# Designing a minibinder against a GxxExxY protein

The target is a GxxExxY protein with this sequence: MSEEEKLYSEIEEWLHKYLCDKYSGYAVETTYETSKRNLDIVLKSKGIECKEAMGLNIKVDIVGILKRGNSFKIVFVEVKDKELTLKDLGQLWGYTQLIDPIESLLISSKGLGRLSHLFNVLKREDLLKFGAKTNKFMQLAKWDKRRECIDYSTLIPKL

The starting minibinder has this sequence: DEEEEEELDRLDAALIRAFEASEGDSPADRVAALKDVLREEAPDGDDDARNAAFAFFFQFVAEARSAEEKDEALELISEVMPDDVVRFLRAR

Co-folded model of the target and the binder:
């Protein structure tokens, strides 16, 4: 198992707890099957038909699923065991614009790299905005392995 | 490895510098500036380099104030991006 896959399991456990705490009234499921299988296939195996994902070659390291009645919401988490790059941002950004999840997170065990300069110094958090009619932002953070959660002091955008 | 990390770091630094330096320029001029960076820093033109510029290109298309400005930017983007990406940006 790669170091990245070990991170998937740890971050998935955090994500499950985070979503349960934040979204009361939803049945929460998390999975990293989507790191290796297309999003639409994994969602369909769980009884979810996401038309926006159908037939697309989309793999996301960790997916959160919020279910309530016949409705669902999706959360994306992409994990890197290296400093983040614009390449990493662009990959998740494309999936995020296509699928419009309720949350989209890019998490690194090593840190934000030059993206910290782009967003904190140049103040270009507007590049993280998604959702045509909603004010949602992709979030970037460093993973705190010791505390088994994201390092909120690194969170972009700031709360 | 270290060599790949240094190459990605140089590409990121150059893209961010060109993004900052082109602030206030027309969308097409901003696209052209980033295309020059991609040509210089990632001449092989692989998917990693294209992904690094994607959010910037989306932003430049969003900055267009007319259909003409949008079409000019998209024509330049089409020279470095696959057709499906260009169609996505046009539909935005």
């Amino acid at each position: 198992m790669s170091e990245e896959e070990k991170l998937y399991s740890e971050i998935e456990e955090w994500l499950h707890k985070y979503l349960c705490d934040k979204y009361s009234g939803y049945a929460v499921e998390t999975t990293y099957e989507t790191s290796k299988r297309n999003l639409d296939i994994v969602l369909k195996s769980k009884g979810i038909e996401c038309k926006e994902a159908m037939g697309l070659n989309i793999k996301v390291d960790i997916v959160g699923i919020l279910k309530r009645g016949n409705s669902f919401k999706i959360v994306f988490v992409e994990v890197k065991d290296k400093e983040l790059t614009l390449k990493d941002l662009g990959q998740l950004w494309g999936y995020t614009q296509l699928i419009d999840p309720i949350e989209s997170l890019l998490i690194s065990s090593k840190g934000l790299g030059r993206l910290s300069h782009l967003f904190n110094v140049l103040k270009r958090e507007d590049l993280l905005k998604f959702g045509a009619k909603t004010n949602k932002f992709m979030q970037l953070a460093k993973w705190d392995k010791r505390r088994e959660c994201i390092d909120y002091s690194t969170l972009i955008p700031k709360l | 490895d270290e060599e790949e990390e240094e190459e990605l770091d140089r590409l990121d630094a150059a893209l961010i510098r060109a993004f900052e330096a082109s602030e206030g320029d027309s969308p097409a001029d901003r696209v052209a500036a980033l295309k020059d960076v991609l040509r210089e820093e990632a001449p092989d033109g692989d998917d990693d380099a294209r992904n690094a510029a994607f959010a910037f290109f989306f932003q430049f298309v969003a900055e267009a104030r007319s259909a003409e400005e949008k079409d000019e930017a998209l024509e330049l983007i089409s020279e470095v991006m696959p057709d499906d990406v260009v169609r996505f940006l046009r539909a935005r």

Every structure and effect described here is computed, and none has been confirmed by experiment.

1. What happens on mutating binder phenylalanine 58 to histidine and phenylalanine 88 to leucine? Computed binding goes up, and this design becomes the parent for further mutations. In helix 3, His58 keeps phenylalanine's contact with target Trp93 but leaves Gln97. In helix 5, Leu88 still lies against target Gln97 and Leu98. Smaller side chains seem sufficient here, though neither mutation can be credited alone.

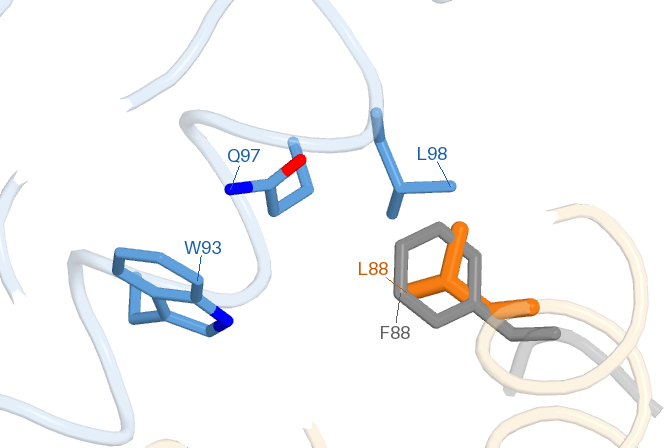
Phenylalanine 88 to leucine, with the old side chain in gray, the new one in orange, and target Trp93, Gln97 and Leu98 in blue. Each close-up shows one of several predicted models, with close polar atoms joined by dashes; the text counts only contacts that most of the models share.

2. How does mutating aspartate 12 to glutamate, in binder helix 1, affect the design? It is predicted to impair binding severely, so the parent stays. Asp12 rests against target Thr85 and Leu86 and hydrogen-bonds to the Leu86 backbone. Glutamate has the same charge and one more carbon, but this design cannot be placed reliably on the target, leaving the cause unclear.

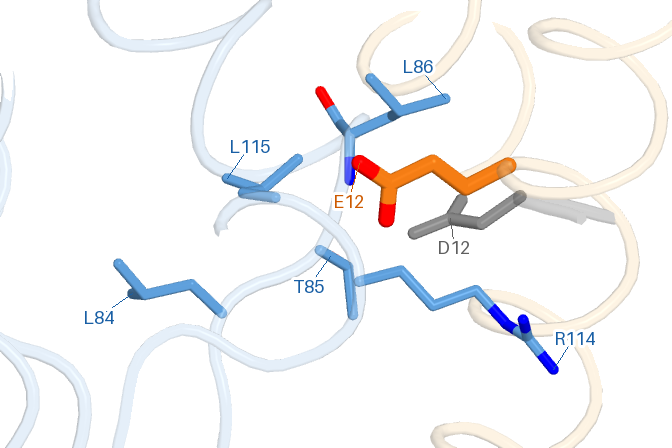
Aspartate 12 to glutamate, overlaid on the parent's pose near target Thr85, Leu86 and Arg114.

3. What if the binder combines aspartate 12 to glutamate with asparagine 51 to tyrosine? Computed binding goes down sharply, and both mutations are dropped. Glu12 keeps aspartate's contacts, adding a hydrogen bond to the target's Lys87 backbone and a salt bridge with Arg114. In helix 3, Tyr51 touches target Lys87 and Gln91 as asparagine does, but loses Gly90. Binder Ala13 leaves target Arg114 as Ile16 reaches it. These mostly favorable-looking contacts do not explain the fall.

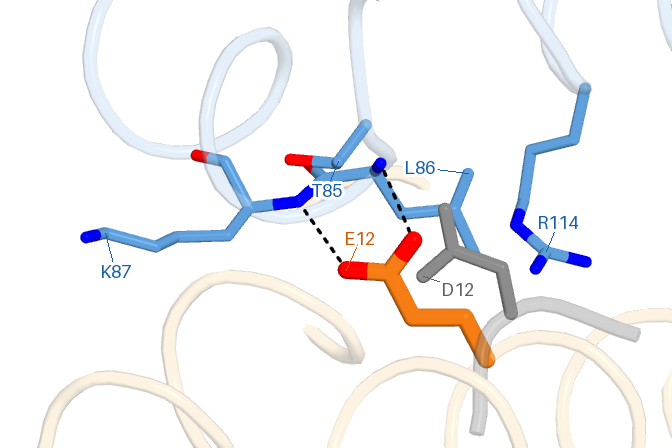
Aspartate 12 to glutamate, with target Thr85, Leu86, Lys87 and Arg114.

4. What follows from mutating binder aspartate 9 to glutamate and alanine 52 to leucine? The pair is predicted to impair binding greatly and is not kept. In the parent, Asp9 in helix 1 forms a salt bridge with target Arg114, and Ala52 in helix 3 sits against target Leu86. The new arrangement is too uncertain to read. Leucine may crowd a spot suited to a methyl group, but either mutation could be responsible.

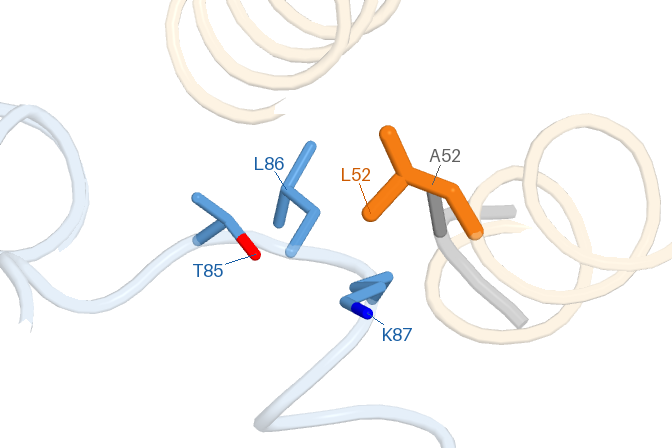
Alanine 52 to leucine, overlaid on the parent's pose beside target Thr85, Leu86 and Lys87.

5. What does mutating aspartate 47 to glutamate do in binder helix 3? Computed binding is essentially unchanged, and the parent stays. Neither side chain makes lasting contact with the target, which probably explains the tolerance. Elsewhere, binder Arg92 gains target Gln97 while binder Leu88 loses target Leu98.

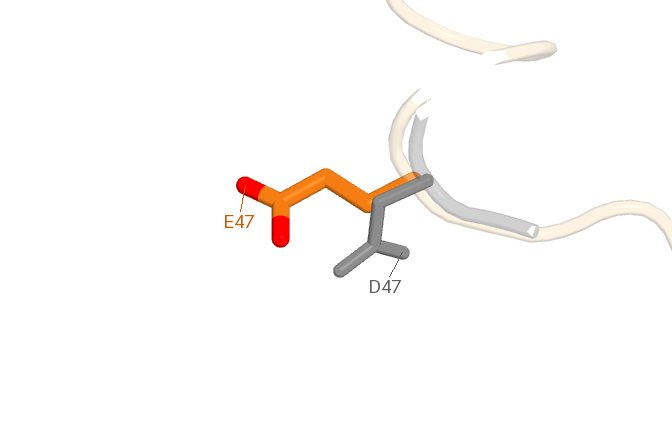
Aspartate 47 to glutamate, with no target residue near enough to show.

6. How does the binder respond to mutating phenylalanine 54 to leucine? The mutation is predicted to improve binding and is carried forward. From helix 3, phenylalanine covers target Gly90, Trp93 and Gly94. Leucine keeps the first two, and binder Leu89 now reaches target Trp93. Glycines leave the target helix's backbone exposed, so a more compact side chain may let the binder settle better against it.

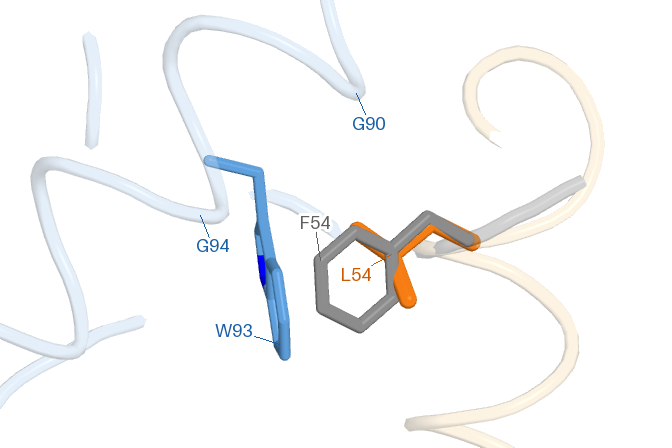
Phenylalanine 54 to leucine, with target Gly90, Trp93 and Gly94.

7. With Leu54 in the binder, what is the effect of aspartate 12 to glutamate? Computed binding goes down steeply, and the parent keeps Asp12. Aspartate still touches target Thr85 and Leu86 and bonds to the Leu86 backbone, whereas the glutamate design has no dependable placement. The extra length may disturb that fit in this parent.

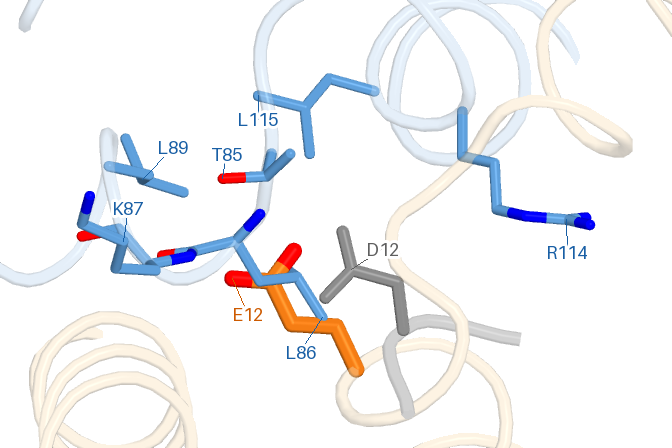
Aspartate 12 to glutamate, superimposed on the parent's pose near target Thr85, Leu86, Lys87 and Arg114.

8. What about mutating binder asparagine 51 to tyrosine by itself? Computed binding goes up, giving a new parent. Tyr51 retains target Lys87 and Gln91 and gives up Gly90, and its ring may offer those long side chains a broader surface. Binder Ile16, Phe19 and Met81 gain contacts with target Leu118, Leu127 and Gly94, respectively. This points to Glu12 as the difficulty in design 3, although the parents differ.

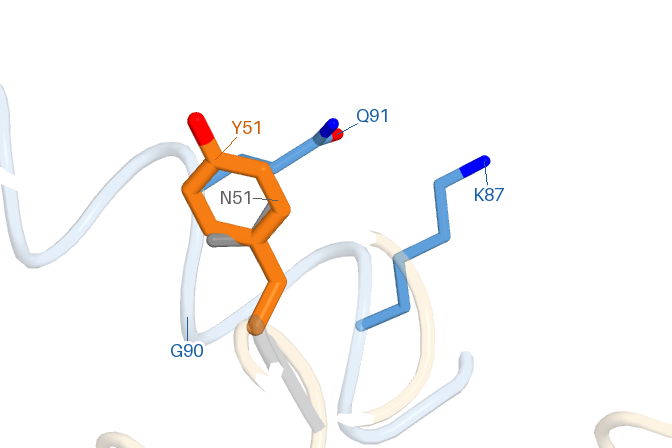
Asparagine 51 to tyrosine, with target Lys87, Gly90 and Gln91.

9. What comes of mutating leucine 38 to phenylalanine in binder helix 2? It is predicted to impair binding heavily and is discarded. Neither residue steadily touches the target, yet the interface shifts. Binder Asp9, Ile16 and Met81 lose their packing against target Arg114, Leu118 and Gly94, respectively, while helix 3 gains contacts. The larger ring may act indirectly, by altering how the binder's helices fit together.

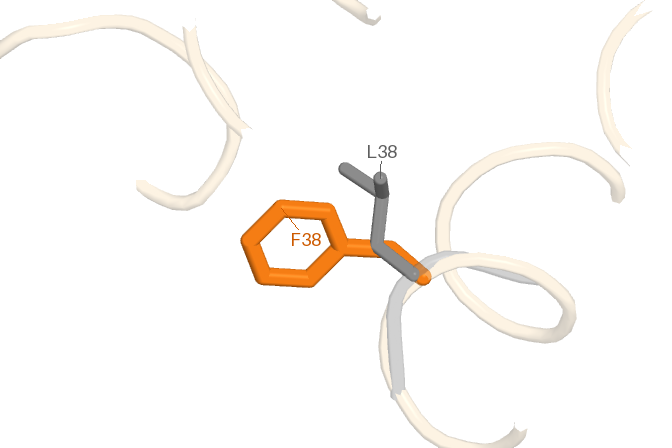
Leucine 38 to phenylalanine, with no target residue close enough to draw.

10. How does the design fare on mutating isoleucine 16 to tryptophan in binder helix 1? Computed binding goes far down, so isoleucine stays. Ile16 lies against target Leu86 and Leu118, a good match for an aliphatic side chain. Tryptophan may be too bulky for that space, though no trustworthy pose is available to confirm this.

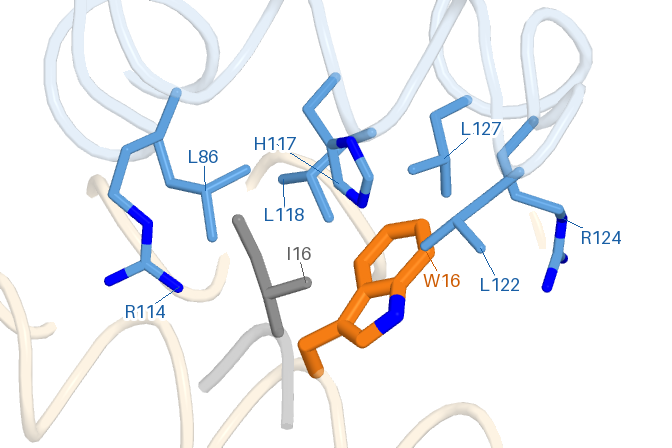
Isoleucine 16 to tryptophan, overlaid on the parent's pose among target Leu86, Arg114 and Leu118.

11. What results from mutating binder aspartate 9 to serine and histidine 58 to leucine? Together they are predicted to impair binding severely, and the parent stands. Asp9 pairs with target Arg114, while His58 hydrogen-bonds to target Trp93 and the Leu127 backbone. The new design's position is unresolved, but serine lacks the charge and leucine's side chain cannot hydrogen-bond, so either loss could matter.

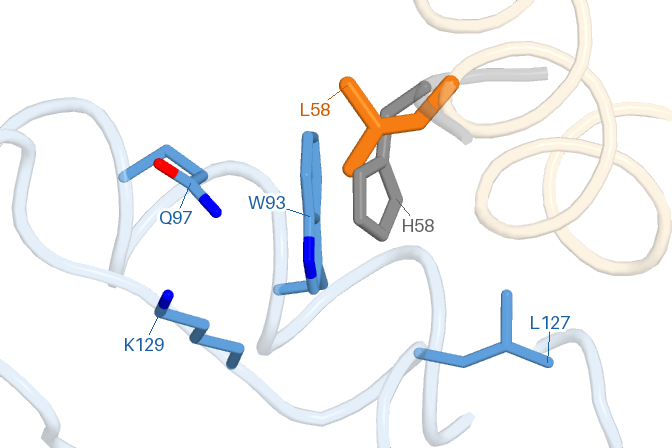
Histidine 58 to leucine, laid over the parent's pose with target Trp93, Gln97, Leu127 and Lys129.

12. What happens when the binder pairs aspartate 12 to glutamate with phenylalanine 56 to leucine? Computed binding goes up, and both mutations enter the parent. As in design 3, Glu12 adds a hydrogen bond to the target's Lys87 backbone and a salt bridge with Arg114. In helix 3, Leu56 keeps target Leu86 and Leu127 but releases Leu118. Both positions touch target Leu86, so the smaller leucine may make room for the longer glutamate. Leu56 is never tested alone, however, and this parent also differs from those of the earlier Glu12 designs.

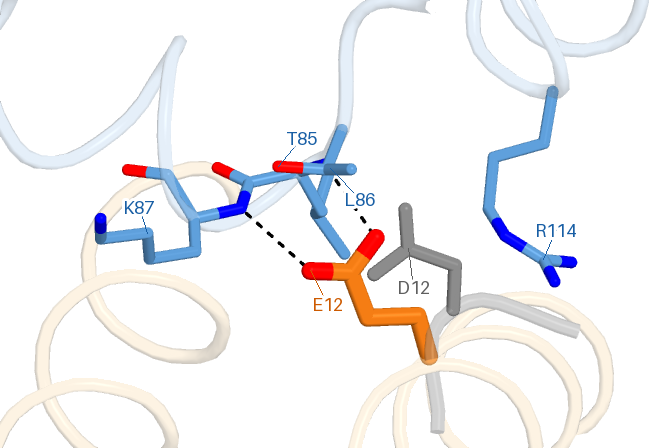
Aspartate 12 to glutamate, beside target Thr85, Leu86, Lys87 and Arg114.

13. What is the effect of mutating alanine 55 to isoleucine in binder helix 3? It is predicted to impair binding, and alanine is retained. Ala55 touches target Leu86 and Leu89, whereas isoleucine touches Leu89, Trp93 and Leu127. The neighboring binder Leu56 loses both target Leu86 and Leu127, suggesting that the branched side chain gains its contacts by displacing a neighbor.

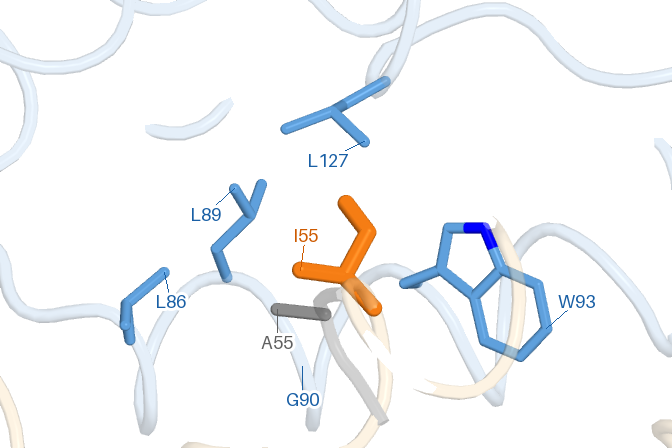
Alanine 55 to isoleucine, with target Leu86, Leu89, Trp93 and Leu127.

14. Where does mutating binder leucine 54 to methionine lead? Computed binding goes down, and leucine stays. Methionine keeps target Trp93 and picks up Gly90, but binder Tyr51, Gln59 and Leu88 lose target Gly90, Asp126 and Gly94, respectively. Like phenylalanine, methionine reaches farther than leucine and may fit this shallow surface less well.

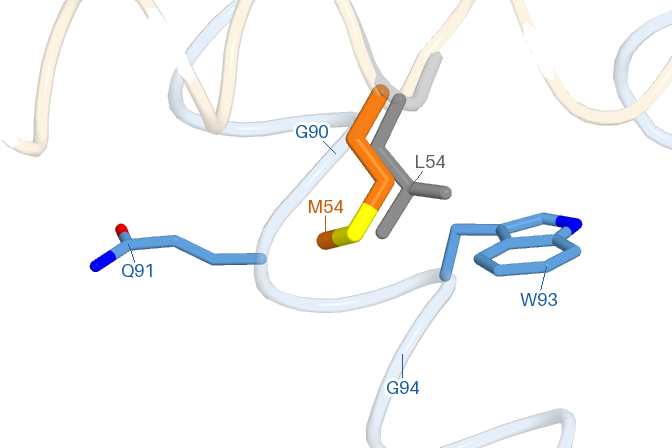
Leucine 54 to methionine, with target Gly90, Gln91, Trp93 and Gly94.

15. What does mutating phenylalanine 19 to tyrosine do in binder helix 1? The mutation is predicted to impair binding and is not adopted. Both rings contact target Leu118, Arg124 and Leu127, and tyrosine adds a hydrogen bond to Arg124. Binder Tyr51 and Gln59 meanwhile lose target Gly90 and Asp126. The new bond may not repay the cost of placing a hydroxyl beside leucines.

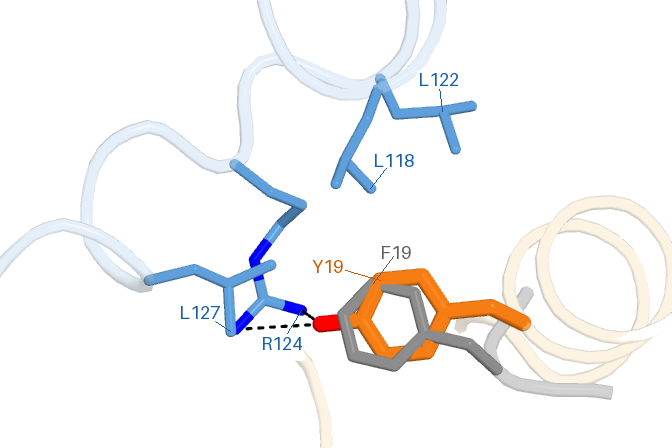
Phenylalanine 19 to tyrosine, with target Leu118, Leu122, Arg124 and Leu127.

Design 12 is the best overall, with predicted binding far better than at the start. It carries Glu12, Tyr51, Leu54, Leu56, His58 and Leu88 in this sequence: DEEEEEELDRLEAALIRAFEASEGDSPADRVAALKDVLREEAPDGDDDARYAALALFHQFVAEARSAEEKDEALELISEVMPDDVVRLLRAR

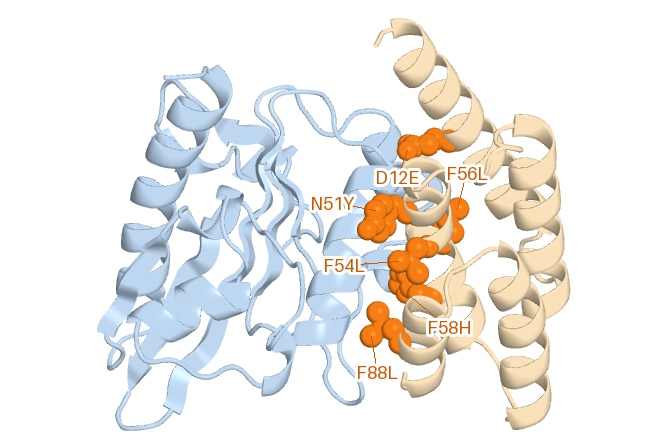
The final complex, with the target in pale blue, the binder in pale orange, and side chains that differ from the start as orange spheres.

The predictions favor a binder whose helices 1 and 3 cover the target's hydrophobic residues with closely sized side chains. Binder Leu15, Ala52, Ala55 and Leu56 surround target Leu86, and binder Phe19 covers target Leu118 and Leu127. Along the target helix from Lys87 to Leu98, they favor tyrosine at binder position 51, leucine at 54, and His58 together with Leu88.

Around this core, the favored design uses acidic and hydrogen-bonding groups. Binder Asp9 and Glu12 pair with target Arg114, Asp48 with target Lys87, and Glu63 with target Arg124, while Glu12 and His58 bond to the target's backbone. Glutamate at position 12 is favored only in the design that also brings Leu56, and aspartate does far better in the comparisons with Phe56.

The predictions disfavor extra bulk at binder positions 16, 38 and 55, a longer side chain than leucine at 54, and a hydroxyl on Phe19. They also disfavor replacing Asp9 together with Ala52 or His58. An added contact does not by itself raise predicted binding, so each mutation is best judged along with what its neighbors gain or lose.